# Side-chain preferences of a minibinder against a Flavobacteriaceae DUF4468 protein

The target is a DUF4468 domain-containing protein from Flavobacteriaceae, modelled with this sequence: MRLCNFIWLMCFVTLSYAQEEFTKVDLSFRALQEAIAKKDTLITYVSKNYKCSENLSGRIQYYYKENQLKLIKHTYQQGFARDVYLEFFFVENDTIRLKTSISEIIRMNTLYKESSQGVSSLSAEKVVEVIEHVLFFEGNSSVGCYERRHGEKLSQWDADYFETIPFEKSNCQEDVEDIRFKYRLLRKAEKKLENYSNRKPSCIFHLW

The starting design is a minibinder of 74 residues: DLERVEEIEEIAKKTGLEKFISVIVEKDGGEEKYIVAVVEYDKEDDTLVEHTAPMRNKEDLDRFLEENKEYLLN

Here is the predicted structure of the unmutated complex.
Amino acid sequence: MRLCNFIWLMCFVTLSYAQEEFTKVDLSFRALQEAIAKKDTLITYVSKNYKCSENLSGRIQYYYKENQLKLIKHTYQQGFARDVYLEFFFVENDTIRLKTSISEIIRMNTLYKESSQGVSSLSAEKVVEVIEHVLFFEGNSSVGCYERRHGEKLSQWDADYFETIPFEKSNCQEDVEDIRFKYRLLRKAEKKLENYSNRKPSCIFHLW
Amino acid sequence: DLERVEEIEEIAKKTGLEKFISVIVEKDGGEEKYIVAVVEYDKEDDTLVEHTAPMRNKEDLDRFLEENKEYLLN
Repeated sequence: MRLCNFIWLMCFVTLSYAQEEFTKVDLSFRALQEAIAKKDTLITYVSKNYKCSENLSGRIQYYYKENQLKLIKHTYQQGFARDVYLEFFFVENDTIRLKTSISEIIRMNTLYKESSQGVSSLSAEKVVEVIEHVLFFEGNSSVGCYERRHGEKLSQWDADYFETIPFEKSNCQEDVEDIRFKYRLLRKAEKKLENYSNRKPSCIFHLW
Repeated sequence: DLERVEEIEEIAKKTGLEKFISVIVEKDGGEEKYIVAVVEYDKEDDTLVEHTAPMRNKEDLDRFLEENKEYLLN
């Protein structure tokens, strides 16, 4: 049946195009990170440590190549539990091309047992959940969103195993507005750092 | 990468130095190229800036390093 083969071929072409575009952006991002790590290109960066409260503190790093912002790296702890976040904004022409995040969330997990002897016994142990997101942007829209996550007993966490978990396509429409808001805050913070005042505020954000 | 920035800040806090220099040697078609990385740390603002700059040749590199020998990182 030639019509079935034609439909199949059309699907392949569409998938290959979308896959190749994301691959190009991802490769450019990885190449930039490699260049930053090896300092083998003309890169300037500005790094600011900040503290807004006991519940929000971190570090922002802005990376420039040819006087153009290319990357924002933001590492921070937030909330009473001090959840840990690492976020990257890969930027071209002042617009986001790729946004990544990884979060580390540690909670006490209360375990109980039921037995024939009576009420359950209470036990508690730390559990960690790591969640990684990758969002591709084209213009003002997200065109691809990918996620991987893994939870385990903190005492048994294996970072090498986490790296083997494949990304799966996910729905992150709600995240796009939050990401654009965060990006605007980071660009405002960048402007505060450019002002050559004698002191820059310890808390550089208005509303994170 | 986070470890490098943290190491520089630790050194700056311990030594009182606010400027650090390292050299990157890159080979391109059998020719050596020299890149210097200059880091400036403002302790009061907890702000770090790094610039990289190419050196035209070994003589320019050696002059720059001699003029800045107290800031060299191992």

The site centres on a target strand running from Ile43 to Asn49, which pairs with the binder's third strand through backbone hydrogen bonds. Alongside this pairing, the binder's first helix meets Lys39, Tyr45, Asn49 and Arg59 of the target, and a binder loop reaches the target's Arg199 and Lys200.

All structures and binding outcomes described here are computed, and none has been measured in an assay. Each mutant carries one or two swaps and is compared with the running best from which it is made.

## The first helix and the paired strands

The first mutant carries V5I, in the binder's first helix, where Val5 rests against the target's Tyr45 and Arg59. It is a poorer predicted binder than the starting design, which remains the running best. The mutant cannot be placed reliably on the target, so its contacts are unknown. Isoleucine is only one carbon larger than valine, which suggests that there is little spare room here.

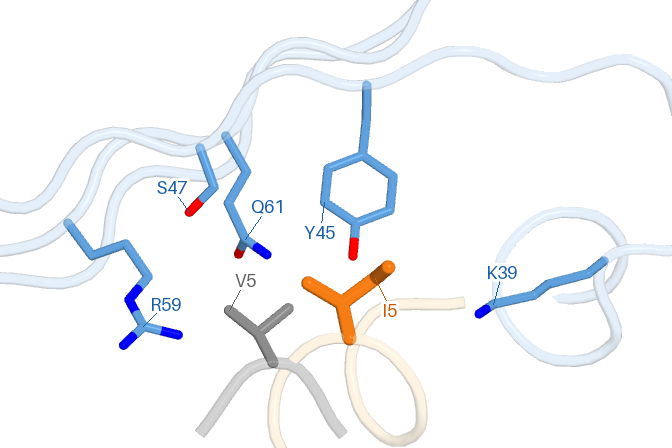
V5I laid onto the starting pose, with the old side chain in gray, the new one in orange, and target residues Lys39, Tyr45, Ser47, Arg59 and Gln61 in blue. The close-ups each come from a single predicted structure, whose polar contacts are dashed; the description keeps to bonds found in a majority of the models.

L48K and P54V come together in the binder's third strand. Leu48 lies against the target's Tyr45 and pairs its backbone with Ser47, whereas Pro54 has no persistent partner. The result is a poorer predicted binder, with no dependable bound structure, and neither swap is kept. A charged lysine may be a poor substitute for leucine beside the aromatic ring, although the proline swap could also contribute.

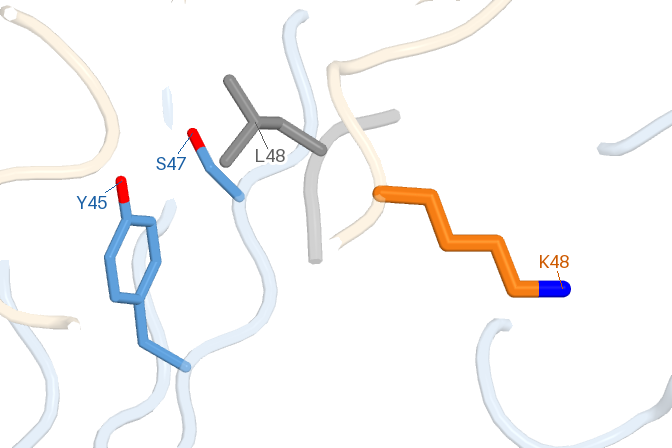
L48K laid onto the starting pose, beside target residues Tyr45 and Ser47.

The next mutant combines V5L, at the helix contact with the target's Tyr45 and Arg59, with D45G in the loop before the third strand. The binder's Asp45 sits against the target's Arg199 and Lys200 and forms hydrogen bonds with Lys48 and Lys200. This pair makes a poorer predicted binder and is dropped. Its placement is uncertain: leucine might crowd the helix contact, or glycine might loosen the loop while removing its side-chain contacts.

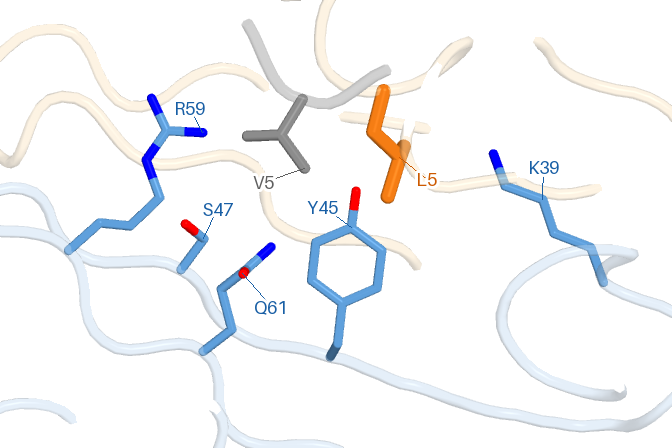
V5L on the starting pose, among target residues Lys39, Tyr45, Ser47, Arg59 and Gln61.

L48I alone alters the strand leucine that touches the target's Tyr45 and pairs with Ser47. The mutant is a better predicted binder and becomes the running best. Ile48 keeps both interactions. Elsewhere, the binder's Glu3 gains a hydrogen bond to target Gln61, and its Thr52 settles against target Thr41. The binder's Ile24 leaves target Lys39, while its His51 and Thr52 lose their hydrogen bonds to target Thr44 and Ile43. These exchanges do not clearly explain the gain, though a β-branched residue such as isoleucine may help by favoring strand geometry.

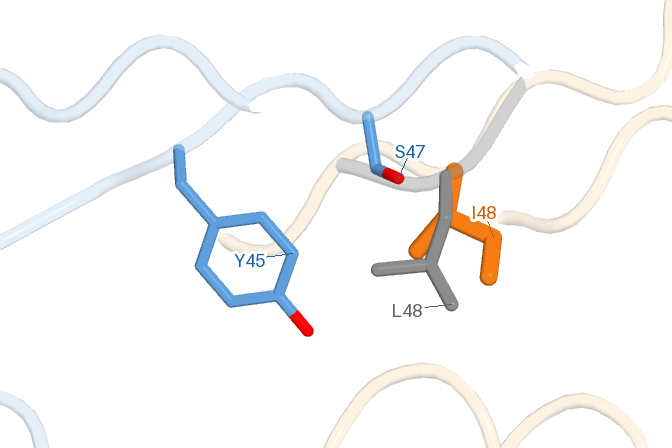
L48I beside target residues Tyr45 and Ser47.

Further along the strand, E50L replaces a glutamate that pairs with the backbone of the target's Tyr45, lies against that residue and also hydrogen-bonds to it. A far poorer predicted binder results, and Glu50 stays. No reliable pose emerges. The lost polar contact may matter, or leucine's shape may suit this strand position badly.

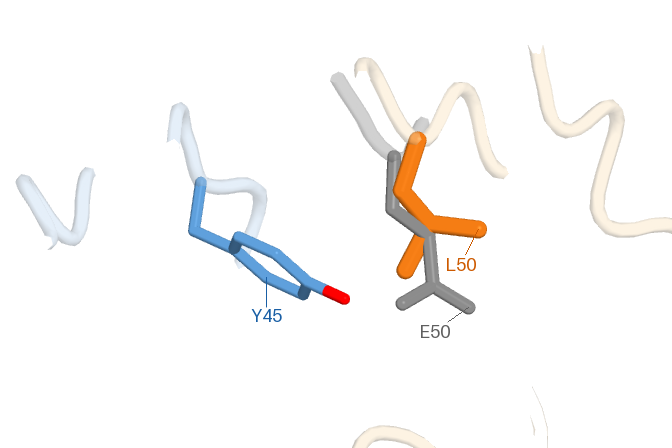
E50L laid onto the earlier design's pose, next to target Tyr45.

E3Y and D45Y each exchange an acid for tyrosine. In the helix, the binder's Glu3 hydrogen-bonds to target Gln61 and forms a salt bridge with Lys73; in the loop, its Asp45 touches target Arg199 and bonds through its backbone to Lys48. The mutant is a poorer predicted binder and is set aside, with its contacts unresolved. Both swaps remove negative charge near basic target residues, a plausible cost that cannot be assigned to either one.

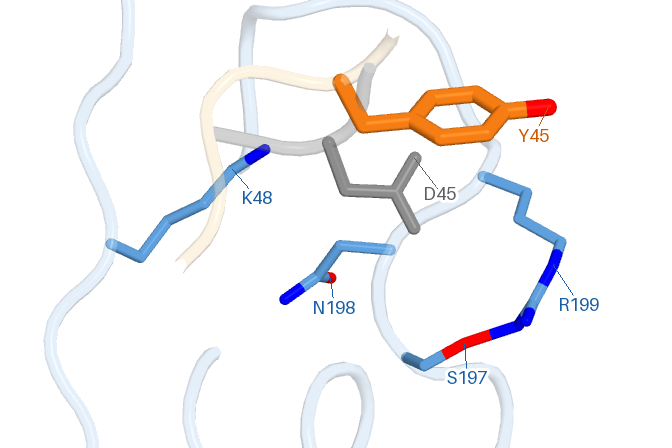
D45Y on the earlier design's pose, with target residues Lys48, Ser197, Asn198 and Arg199.

I48F puts an aromatic ring where the binder's Ile48 meets the target's Tyr45 and pairs with Ser47. This mutant is a much poorer predicted binder, so isoleucine is retained. There is no trustworthy complex to inspect, but the large, rigid ring probably cannot fit beside the tyrosine without disturbing the paired strands.

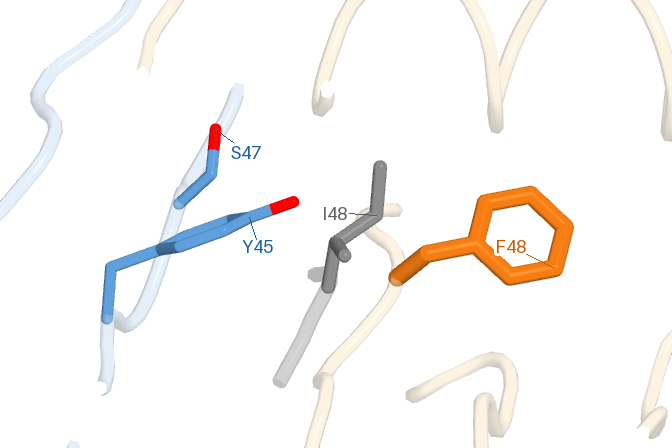
I48F on the earlier design's pose, beside target residues Tyr45 and Ser47.

## The polar patch at target Asn49 and Arg59

Glu9, in the binder's first helix, forms a salt bridge with the target's Arg59 and a hydrogen bond with Asn49. With E9F, the design becomes a far poorer predicted binder, and the swap is discarded. Its position on the target is unresolved. Phenylalanine can make neither polar interaction, although this mutant alone cannot separate that loss from the effect of added bulk.

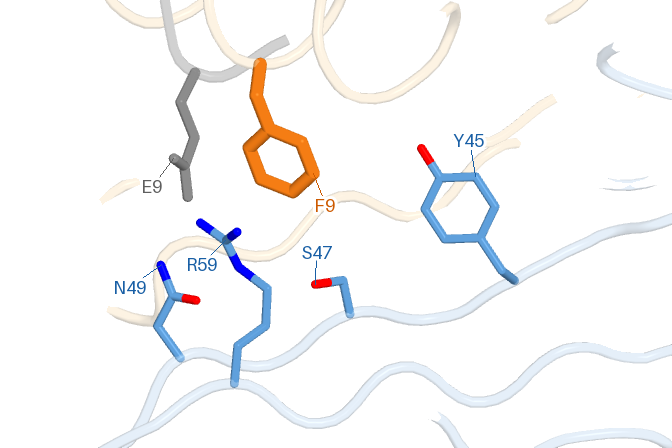
E9F on the earlier design's pose, with target residues Tyr45, Ser47, Asn49 and Arg59.

E9A exchanges the same partner of the target's Asn49 and Arg59 for a small residue that favors helices. It too is a far poorer predicted binder with no settled pose, and Glu9 remains. Since alanine is unlikely to crowd anything, the missing carboxylate is the simplest explanation for both results.

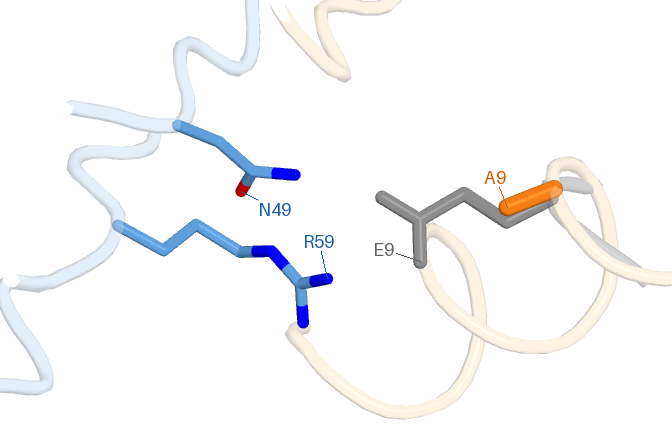
E9A on the earlier design's pose, facing target residues Asn49 and Arg59.

E9Y and D46S change that glutamate together with the binder's Asp46, a third-strand residue that meets target Asn49 through backbone pairing, further hydrogen bonding and close packing. Compared with the running best, this is a much poorer predicted binder, and it is not carried forward. Its contacts cannot be assigned. Tyrosine offers a hydroxyl but no negative charge, so losing Glu9 could account for the result, leaving the effect of serine unknown.

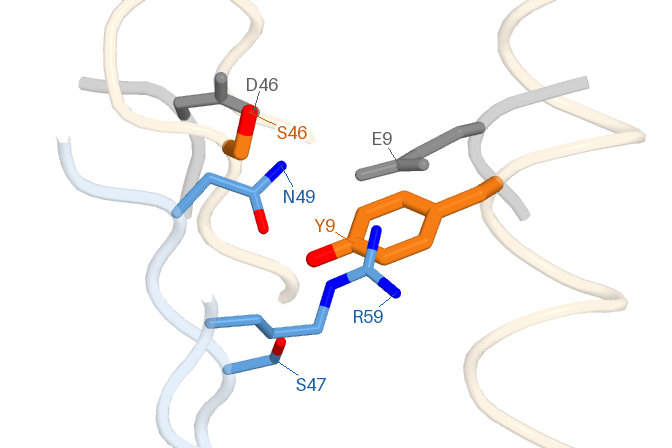
D46S and E9Y on the earlier design's pose, with target residues Ser47, Asn49 and Arg59.

## The third strand and the surface around target Lys39

E50I and T52F place hydrophobic residues on one face of the binder's third strand. Glu50 is the backbone and hydrogen-bonding partner of target Tyr45, while Thr52 touches target Thr41 and bonds to its backbone. The mutant is a far better predicted binder, and both swaps enter the running best.

Ile50 keeps the pairing and packing with target Tyr45, without the additional hydrogen bond. Phe52 lies against the target's Lys39 and Ile43 and pairs its backbone with Ile43. The binder also shifts: its Glu9 gains a hydrogen bond to target Tyr45, and its Lys33 bonds to the backbone of target Lys38 and forms a salt bridge with Asp40. The binder's Glu3 loses its links to target Gln61 and Lys73, and its Arg4 no longer sits near the like charge of target Lys39.

Longer strand pairing and added nonpolar contact probably contribute, but neither swap can take the credit alone. The contrast with E50L may reflect isoleucine's preference for strands, or Phe52 may compensate for the loss of glutamate.

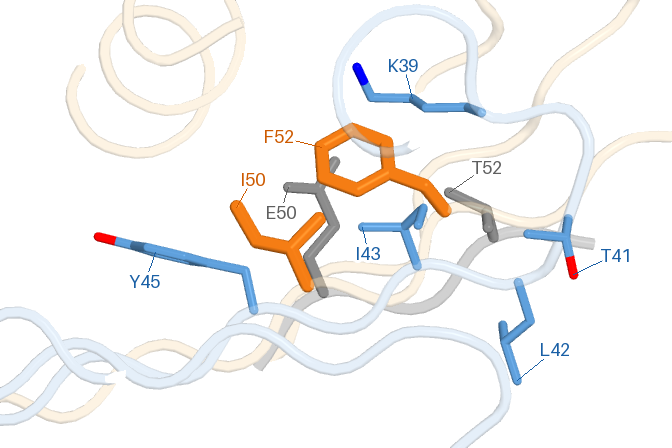
T52F and E50I with target residues Lys39, Thr41, Leu42, Ile43 and Tyr45.

D28E is paired with I48L, which restores the starting leucine. Asp28, in the binder's first strand, has no consistent target contact, and Ile48 now makes only its backbone pairing with target Ser47. Together the swaps give a better predicted binder, which takes over as the running best. Glu28 just grazes target Lys38, Leu48 keeps the pairing, and the binder's Glu9 loses its hydrogen bond to target Tyr45. These contacts explain little. The longer acid may be drawn toward the lysine, and isoleucine's earlier advantage may not carry over to the shifted pose.

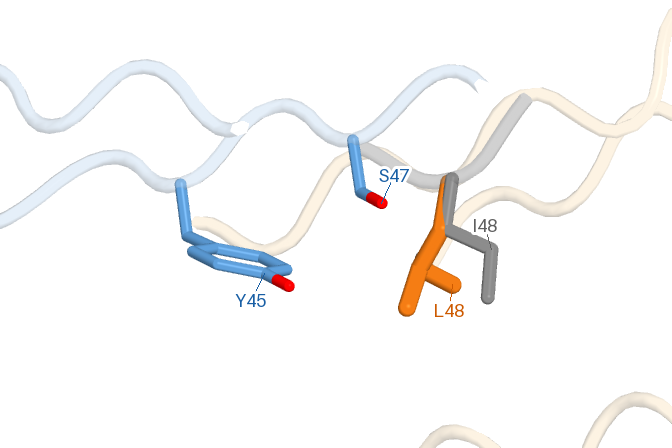
I48L beside target residues Tyr45 and Ser47.

L48A and F52H both lie in the third strand, where the binder's Leu48 pairs with target Ser47 and its Phe52 covers target Lys39 and Ile43. The outcome is a far poorer predicted binder, and both swaps are rejected. No new contacts can be read with confidence. Histidine, smaller and more polar than phenylalanine, may cover that surface less well, and alanine may support the strand less well than leucine.

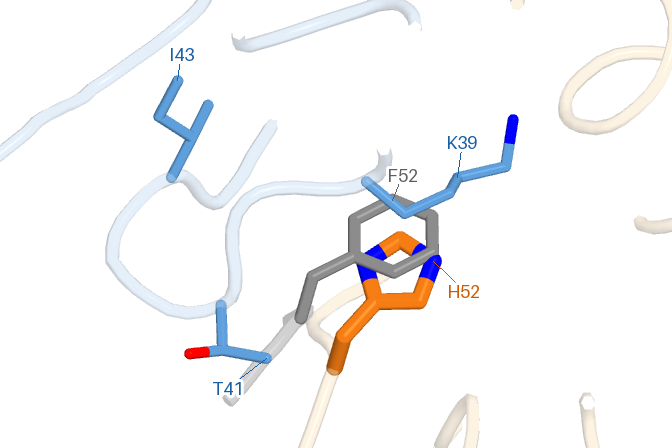
F52H with target residues Lys39, Thr41 and Ile43.

D46N turns an acid into its amide at the binder position that pairs with, hydrogen-bonds to and rests against target Asn49. This single swap yields a much poorer predicted binder, so Asp46 is kept. The bound arrangement is uncertain. Because the two side chains are almost the same size, the likely cause is the lost charge or the replacement of a hydrogen-bond acceptor with a donor.

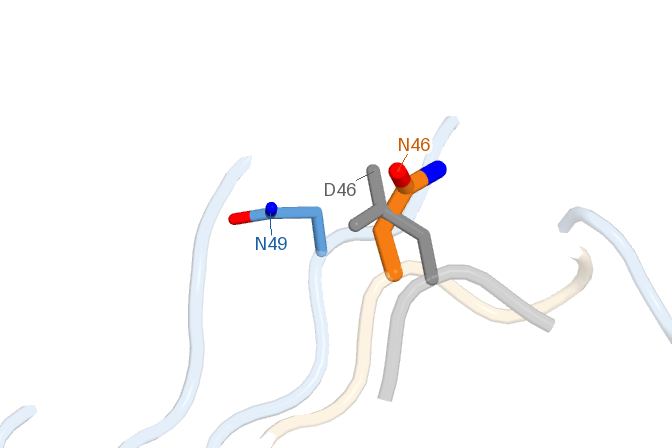
D46N on the earlier design's pose, next to target Asn49.

I35A and L48Y alter the binder's second and third strands, where Ile35 leans on target Lys39 and Leu48 pairs with target Ser47. The mutant is a far poorer predicted binder, without a well-defined pose, and the running best stands. Tyrosine may be too bulky, as phenylalanine appears to be at this position, while alanine may leave a gap beside the target's lysine.

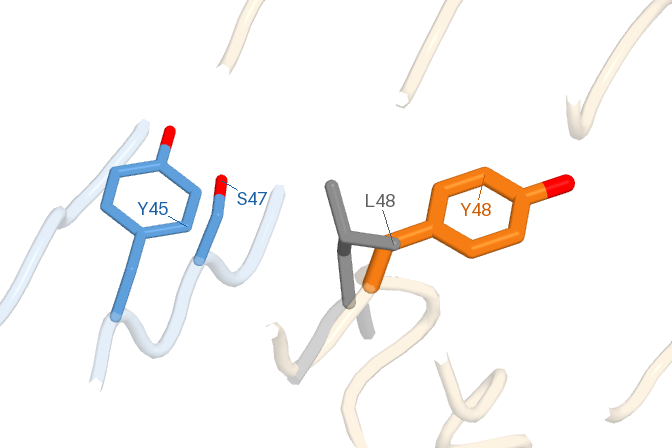
L48Y on the earlier design's pose, beside target residues Tyr45 and Ser47.

## The interface as a whole

The best design overall carries D28E, E50I and T52F, and is a far better predicted binder than the start, with a confidently modelled interface. Its sequence is: DLERVEEIEEIAKKTGLEKFISVIVEKEGGEEKYIVAVVEYDKEDDTLVIHFAPMRNKEDLDRFLEENKEYLLN

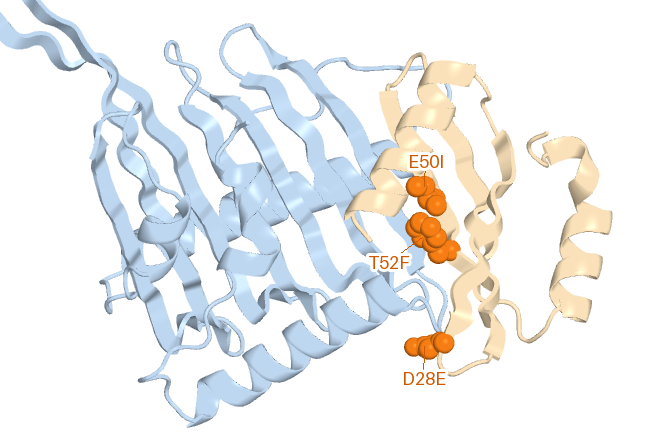
The whole final complex, with the target in pale blue, the binder in pale orange and the side chains that differ from the start as orange spheres.

The predictions favor a binder strand that pairs along the target's Ile43, Tyr45, Ser47 and Asn49, through binder positions 52, 50, 48 and 46 respectively. At one end, they favor the hydrophobic combination of Ile50 and Phe52 against the target's Tyr45, Ile43 and Lys39. At the other, they favor acids: Asp46 against target Asn49, and Glu9 reaching from the helix to target Arg59. Between these, binder position 48 is best served by leucine or isoleucine, and position 5 by a compact valine.

The clearest things to avoid, on the evidence of single swaps, are removing the carboxylate from binder position 9 or 46, placing an aromatic ring at 48, enlarging Val5, and putting leucine at 50. Lysine or alanine at 48, histidine at 52, and replacements of the binder's Glu3, Ile35, Asp45 or Pro54 appear only in poorer predicted binders with two swaps, so the case against each is less certain.